Side-chain swaps in a minibinder against a Bacteroidota EthD domain-containing protein

Target, an EthD domain-containing protein from Bacteroidota (possibly a single domain of it): MKTKTGLLIVMLALLISCQQSSAPSLAFHKKGMIKVTIFYPNGEGKTFDMDYYINKHMPLVQRVYGNALKGLTIDKGIGGGSPDTPAPYMAIGHLYFENIAAYEEGLKKNRETFAADFPKYTNVMPVVQISEVIQ

Starting binder, 89 residues: NEYEELRKEAIKLTLEIIEVLEEKRAKAGGEDAAKLQKQIEAADELLMSLHFKPKAQGDDDEAAPGGMSRAELRKLIPVLRAILAALQQ

The predicted pose of the binder on its target:
Amino acid sequence: MKTKTGLLIVMLALLISCQQSSAPSLAFHKKGMIKVTIFYPNGEGKTFDMDYYINKHMPLVQRVYGNALKGLTIDKGIGGGSPDTPAPYMAIGHLYFENIAAYEEGLKKNRETFAADFPKYTNVMPVVQISEVIQ
Amino acid sequence: NEYEELRKEAIKLTLEIIEVLEEKRAKAGGEDAAKLQKQIEAADELLMSLHFKPKAQGDDDEAAPGGMSRAELRKLIPVLRAILAALQQ
């Protein structure tokens, strides 16, 4: 009787521990979403202020796009594809939209706002790719 | 000062050019729309470069990485005005 009660409590504690926080959801990364990727090339003399990007630029992007922006991620370059090679990009930003029009309308309305903010965090011209999420 | 006024004018003209190009692209199809899109992309690159800081020092002809010199801006303004006028017919 008492040993069965003690085992039940331990099993419940294990179940509670297994249900403890899971990884954040990336629900916006799903088939059919439009993904806009902004690459910031690495190289000699090139700079990127990650703190400004995270704390100023990307919040500005979120405000401008509002509900049209379904998600975003920010990557820091840490290396190339071969051992001991530098990352080709200092940073990469990913923006997720339901469709291309949502991205293009926000860009058209806010083109100058984005253009004026780039030099506050980088000295490079970004490379932009628009993709459809397949999987 | 002269540099900032030139830069503001170039930005204004470039934004006007982009607006007209986008209006034309919205009405175009196929190959014509693709050509207009490449022109918009080039104008976007110019717009971004106009926001980068120049080299500090006098009336320099050398541009900082991603920026334009004063001499380049002086040459650019008449070209932008001609492009805009041609686009507006």

The site on the target included a charged helical stretch (E104, K108, R111, E112), a largely nonpolar stretch (A115, A116, F118, P119) and the following loop (T122 to P126). The binder met it with two helices and the loop after the second. All structures were modeled, so every binding effect is a prediction, not a measurement. Each mutant was compared with the parent, the best design up to that point.

1. F52→L changed a binder loop residue that lay against target P119 and N123. The models suggested that this swap probably left the binder holding the target more tightly. L52 kept both contacts and added F118 and M125, perhaps because a compact, branched side chain settled between them more easily than a rigid ring. The mutant became the parent.

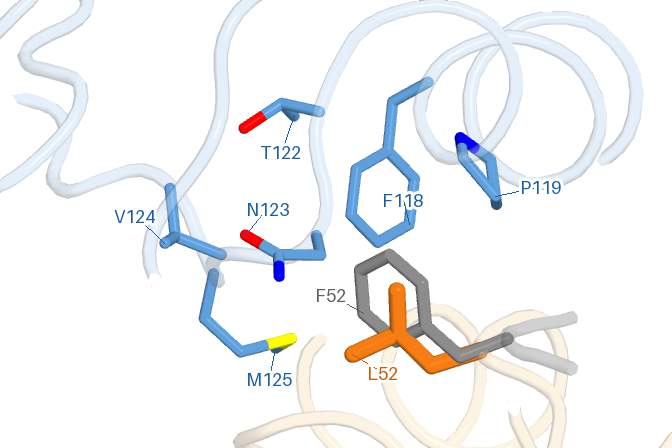
F52→L, with the old side chain in gray, the new one in orange, and target residues including F118, P119, N123 and M125 in blue. Only one of the repeated predictions is pictured each time, with dashes for its possible hydrogen bonds; the text goes by what most predictions agree on, which may be fewer bonds.

2. E45→F/L52→M replaced a helix 2 glutamate touching target M125 and the leucine touching F118, P119, N123 and M125. Incorporating the pair was predicted to reduce affinity. F45 still met M125, while M52 gained V124 but lost P119 and M125. A poorer fit at binder position 52 was plausible, although the swaps were not separated here.

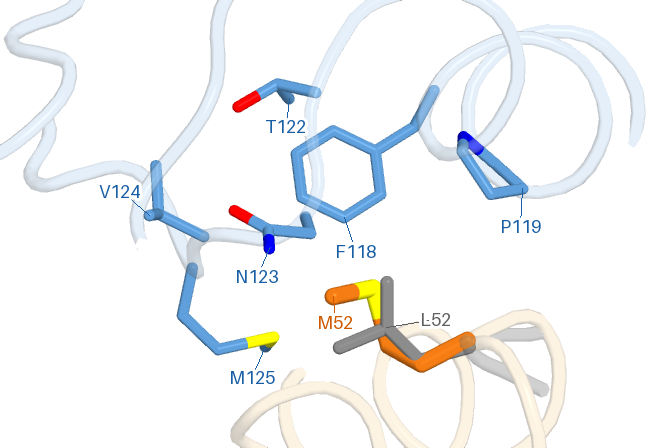
L52→M beside target F118, P119, N123, V124 and M125.

3. M48→I/H51→Y/D60→P altered two helix 2 residues and a loop residue with no lasting target contact. M48 had touched target F118, M125 and P126; H51 had hydrogen-bonded to E112 and rested on A115 and A116. For predicted binding, the combination was detrimental. I48 and Y51 preserved those contacts, Y51 added P119, and P60 remained uninvolved. However, binder L52 lost F118 and M125, suggesting that its reshaped neighbors had displaced it.

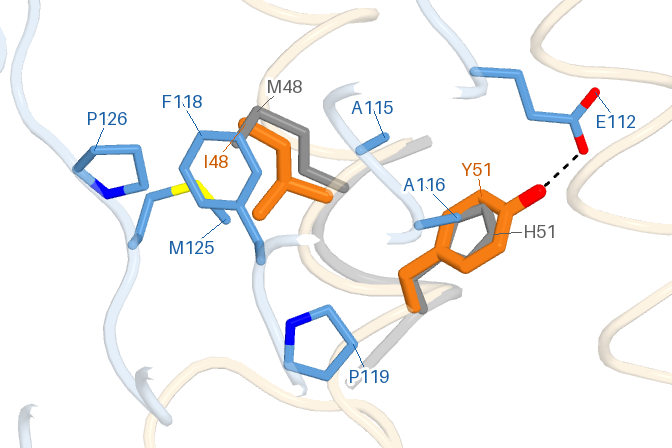
H51→Y and M48→I with target E112, A115, A116, F118, P119, M125 and P126.

4. E45→M/L52→G again changed the binder glutamate beside target M125 and the leucine spanning F118, P119, N123 and M125. Relative to the parent, the mutant was modeled as a much poorer binder. M45 retained M125 and binder L15 gained R111, but G52 only grazed P119. Glycine has no side chain and loosens the backbone, so lost nonpolar packing was the likeliest cause.

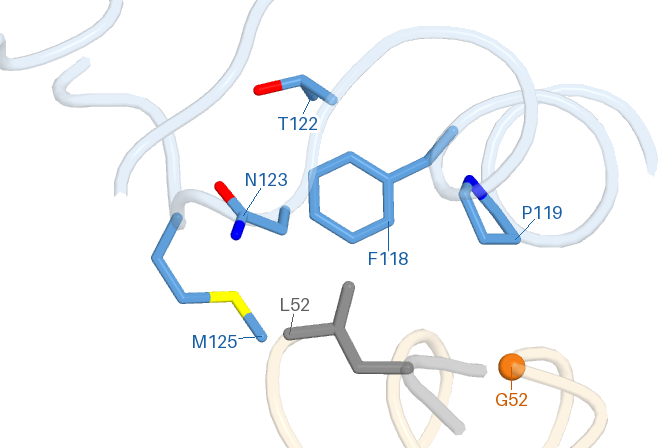
L52→G near target F118, P119, N123 and M125.

5. V20→T changed a helix 1 residue that made no persistent contact with the target. In the models, the binder probably held the target about as tightly as before. T20 also stayed off the interface, and its similar size and branching presumably disturbed little. The swap was not kept.

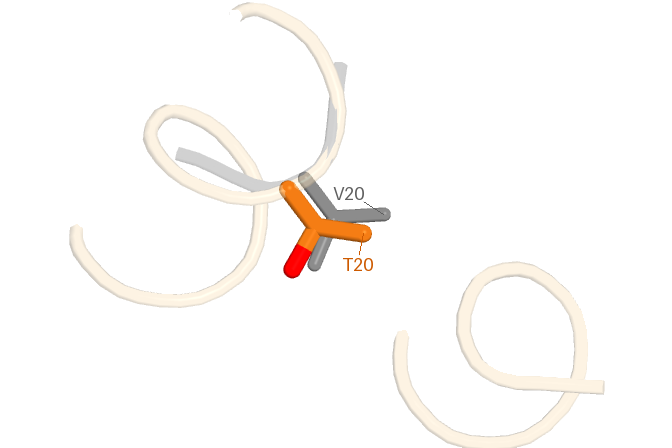
V20→T, with no target residue close enough to be drawn.

6. M48→I/L52→M changed both binder residues that shared target F118 and M125; M48 also touched P126, and L52 touched P119 and N123. Incorporating these swaps was expected to lower affinity. I48 traded P126 for A115, and M52 held only F118 and N123. Thinner coverage of the nonpolar patch could explain the loss, with either swap or both responsible.

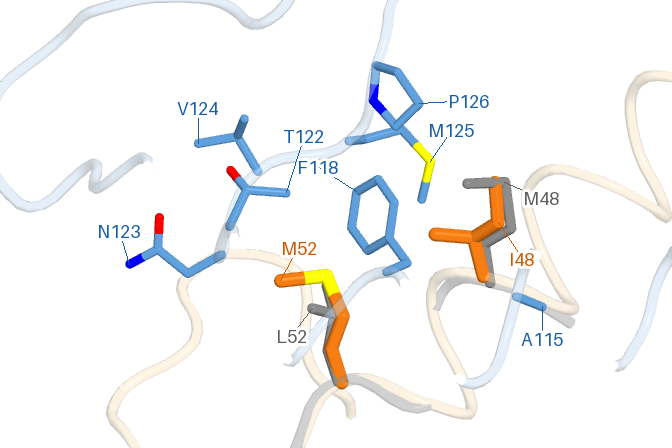
L52→M and M48→I with target A115, F118, N123, M125 and P126.

7. I18→A/A63→P/A64→S shortened a helix 1 residue lying against target R111 and changed two loop residues without steady target contacts. As far as computed binding went, the set was beneficial. A18 still touched R111, and binder L15 now did too, while binder D44 lost its packing there but kept its salt bridge. P63 and S64 formed no lasting contacts. Alanine may have given the arginine room, or proline may have stiffened the loop; no mutant distinguished these explanations. All three swaps passed into the new parent.

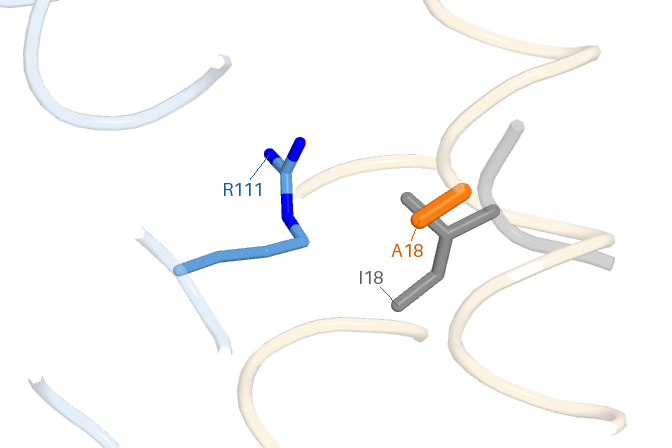
I18→A next to target R111.

8. L47→Y/S49→W put aromatic rings on helix 2, where L47 had met target R111 and A115 and S49 had met M125. Compared with the parent, this was predicted to be a far weaker binder. The new residues kept those contacts and Y47 added E112, but binder L15 and A18 lost R111, and binder H51 lost its hydrogen bond to E112. The added bulk may have wedged the surfaces apart.

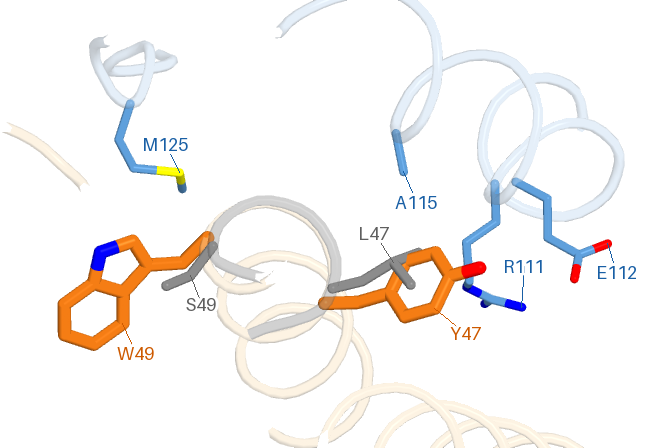
L47→Y and S49→W with target R111, E112, A115 and M125.

9. E22→S replaced a helix 1 glutamate that lay along target K108 and R111 and formed a salt bridge with the latter. The prediction was that it probably left the binder holding the target much less tightly. S22 hardly reached R111, and added packing by binder D44 on R111 and H51 on P119 did not compensate. This isolated swap suggested that the basic patch needed the glutamate's charge, its reach, or both.

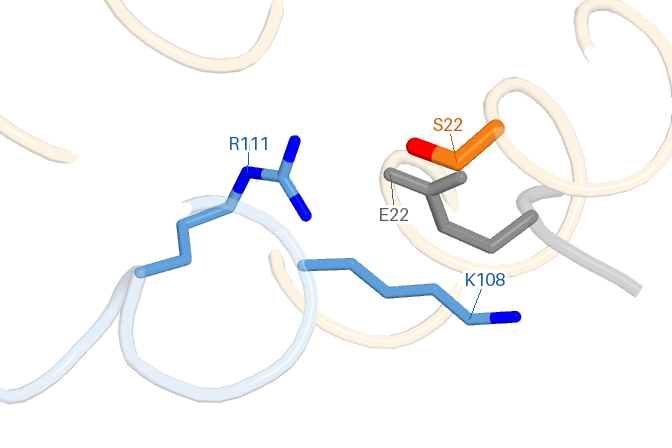
E22→S facing target K108 and R111.

10. L15→M/E22→Q/L47→A changed three binder residues around target R111. L15 had also touched E112, E22 had touched K108 and supplied a salt bridge, and L47 had touched A115. Incorporating all three was predicted to cut affinity sharply. No reliable bound arrangement emerged, so new contacts could not be assigned. Neutralizing the acid while altering both leucines may have left the arginine with too little support.

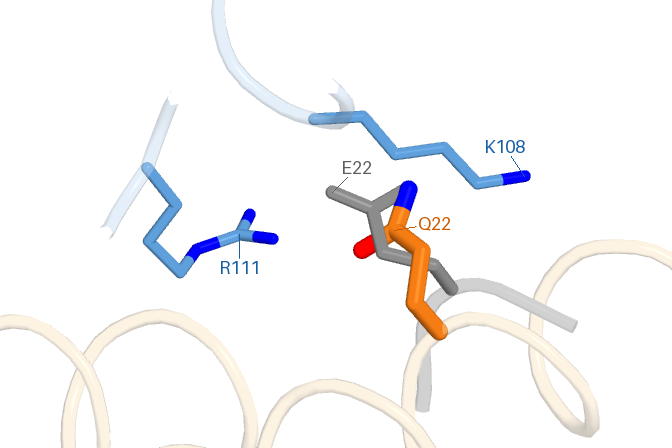
E22→Q with target K108 and R111.

11. L15→Q substituted an amide for the helix 1 leucine resting on target R111 and E112. For modeled binding, the swap was strongly detrimental. Q15 touched E112 and hydrogen-bonded to it but lost R111, on which binder D44 now packed. The new bond apparently did not repay the loss of a nonpolar surface against the carbon stems of these charged residues.

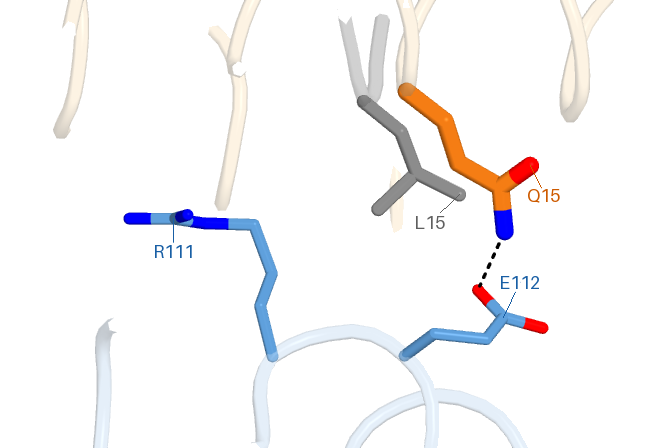
L15→Q beside target R111 and E112.

12. I40→E/D44→E/S49→T changed three helix 2 residues: I40 had brushed target R111, D44 had formed a salt bridge with it, and S49 had touched M125. Against the parent, the mutant was computed to be a much poorer binder. Both E40 and E44 paired with R111, but T49 scarcely met M125, and binder R25 came near the like-charged target K108. That repulsion, or crowding of acids around one arginine, may have outweighed the extra salt bridge.

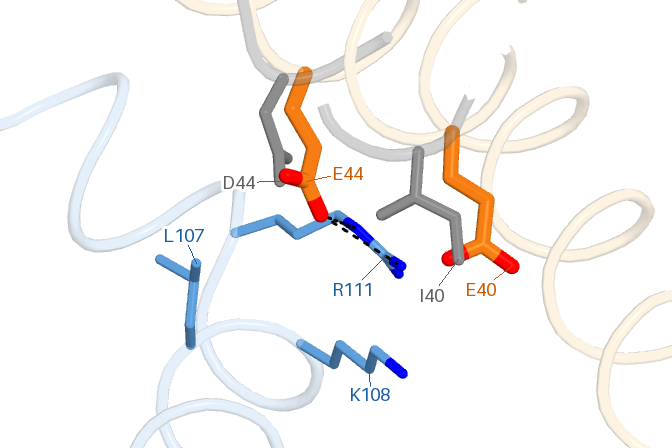
D44→E and I40→E with target L107, K108 and R111.

13. L15→K/H51→W replaced the binder leucine on target R111 and E112 and the histidine that bonded to E112 and lay over A115 and A116. By prediction, the pair probably weakened binding severely. The complex could not be modeled with confidence. Lysine would bring positive charge near R111, and tryptophan might not fit against the target helix, but neither explanation could be checked against contacts.

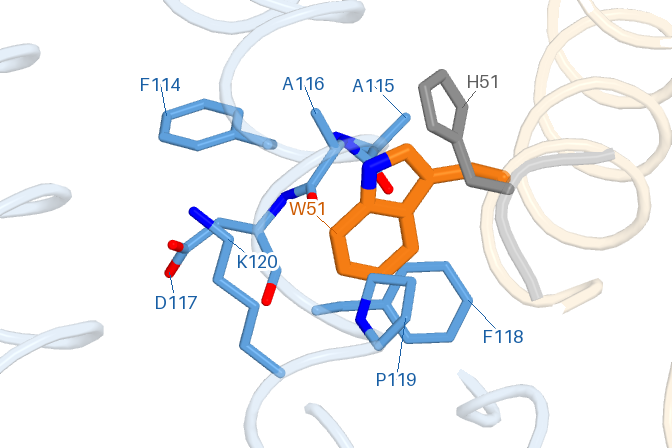
H51→W, with the mutant laid onto the earlier design's pose, near target A115, A116, F118 and P119.

14. E22→Y/I40→D/M48→Y changed the binder glutamate on target K108 and R111, the isoleucine at the edge of R111, and the methionine then covering A115, F118, M125 and P126. Incorporating the set was expected to reduce affinity greatly. Y22 touched only K108, D40 formed salt bridges with K108 and R111, and Y48 kept the methionine's contacts. Target P119 passed from binder L52 to H51. An acid at position 40 seemed unable to stand in for E22, although the ring at 48 may also have contributed.

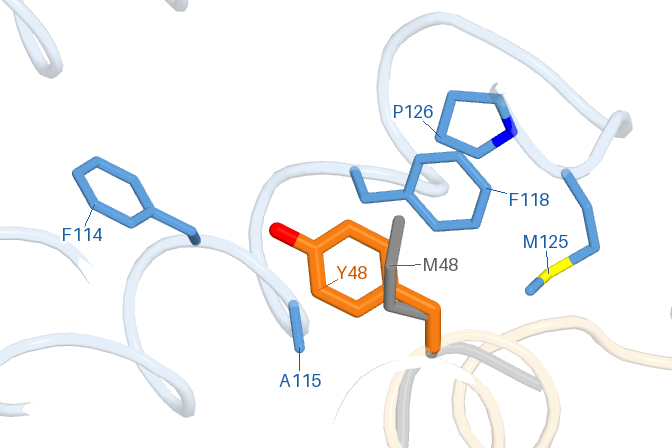
M48→Y against target A115, F118, M125 and P126.

15. R25→K/E62→F altered a helix 1 arginine that only skimmed target E104 and a loop glutamate with no stable target contact. In terms of predicted binding, the pair was beneficial. K25 formed a salt bridge with E104, while F62 made no steady contact. The new ion pair was the most visible explanation, but an indirect effect of F62 could not be excluded. Both swaps were carried forward.

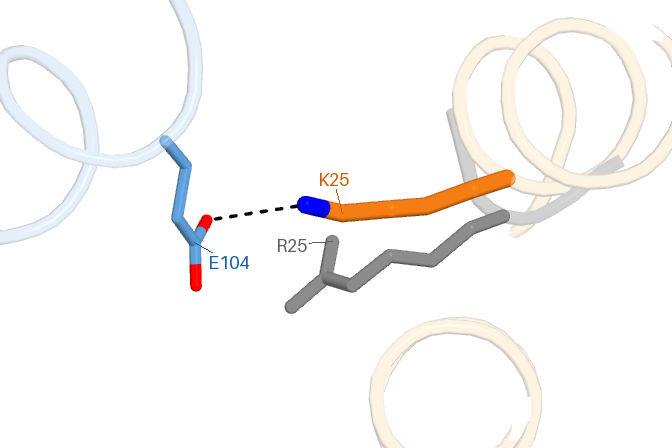
R25→K opposite target E104.

16. E22→D shortened the binder acid that touched target K108 and paired with R111. Relative to the parent, it made a poorer binder in the models. D22 retained both interactions, so the contacts did not explain the decline. Aspartate's shorter reach or lower preference for helices may have mattered. The penalty was milder than with serine, consistent with charge supplying part of the glutamate's value.

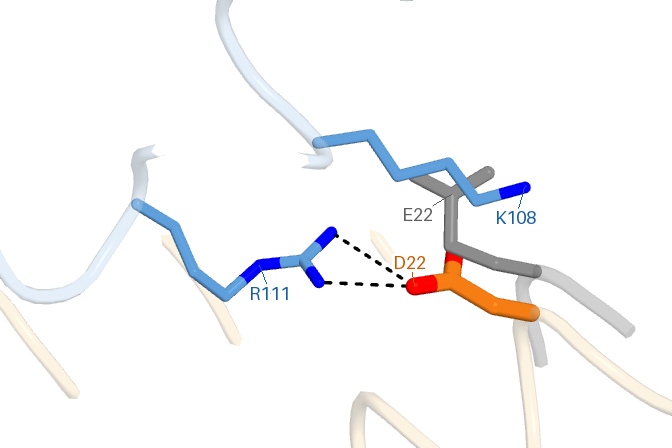
E22→D with target K108 and R111.

17. L52→M, this time alone, replaced the binder leucine on target F118, P119, N123 and M125. The models indicated that it probably loosened binding. M52 lost M125, as it had in mutants 2 and 6, and a new contact between binder H51 and P119 did not make up for it. Leucine's branched shape appeared to fill this spot better than a flexible, unbranched chain.

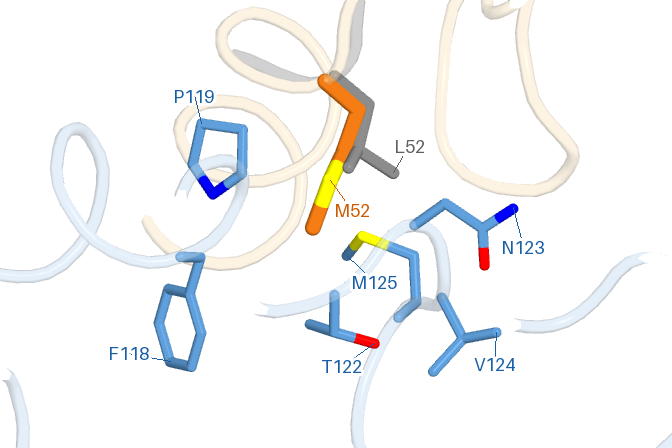
L52→M among target F118, P119, N123, V124 and M125.

The best design overall was mutant 15, which carried I18→A/R25→K/F52→L/E62→F/A63→P/A64→S. It was predicted to bind far better than the starting design, and its interface was modeled with confidence.

Final binder: NEYEELRKEAIKLTLEIAEVLEEKKAKAGGEDAAKLQKQIEAADELLMSLHLKPKAQGDDDFPSPGGMSRAELRKLIPVLRAILAALQQ

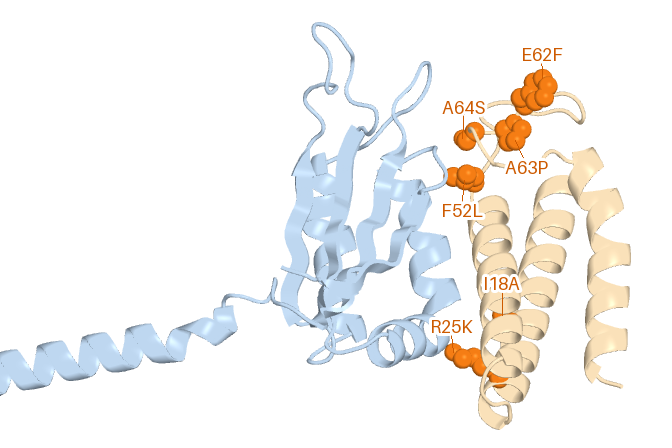
The final complex, with the target in pale blue, the binder in pale orange, and side chains that differ from the start as orange spheres.

At the charged end of the site, the predictions favored surrounding target R111 with both acidic and nonpolar side chains. Single swaps supported glutamate at binder position 22, reaching K108 and R111, and leucine at 15, against R111 and E112. Binder D44 supplied another salt bridge, while L47 and a small A18 added packing. Binder K25 paired with target E104. Both A18 and K25 arrived alongside other swaps, so their individual value remained uncertain.

At the nonpolar end, the predictions favored leucine at binder position 52, over phenylalanine or methionine, for covering target F118, P119, N123 and M125. The best design also kept a flexible M48 across A115, F118, M125 and P126, a small S49 beside M125, and H51 hydrogen-bonded to E112.

The predictions argued against shortening or neutralizing binder E22 and against making position 15 polar. Judged only from combined swaps, they also disfavored glycine at 52, larger aromatic residues at 47, 48, 49 or 51, and an extra acid at 40. New hydrogen bonds or salt bridges did not improve predicted binding in mutants that also gave up existing packing.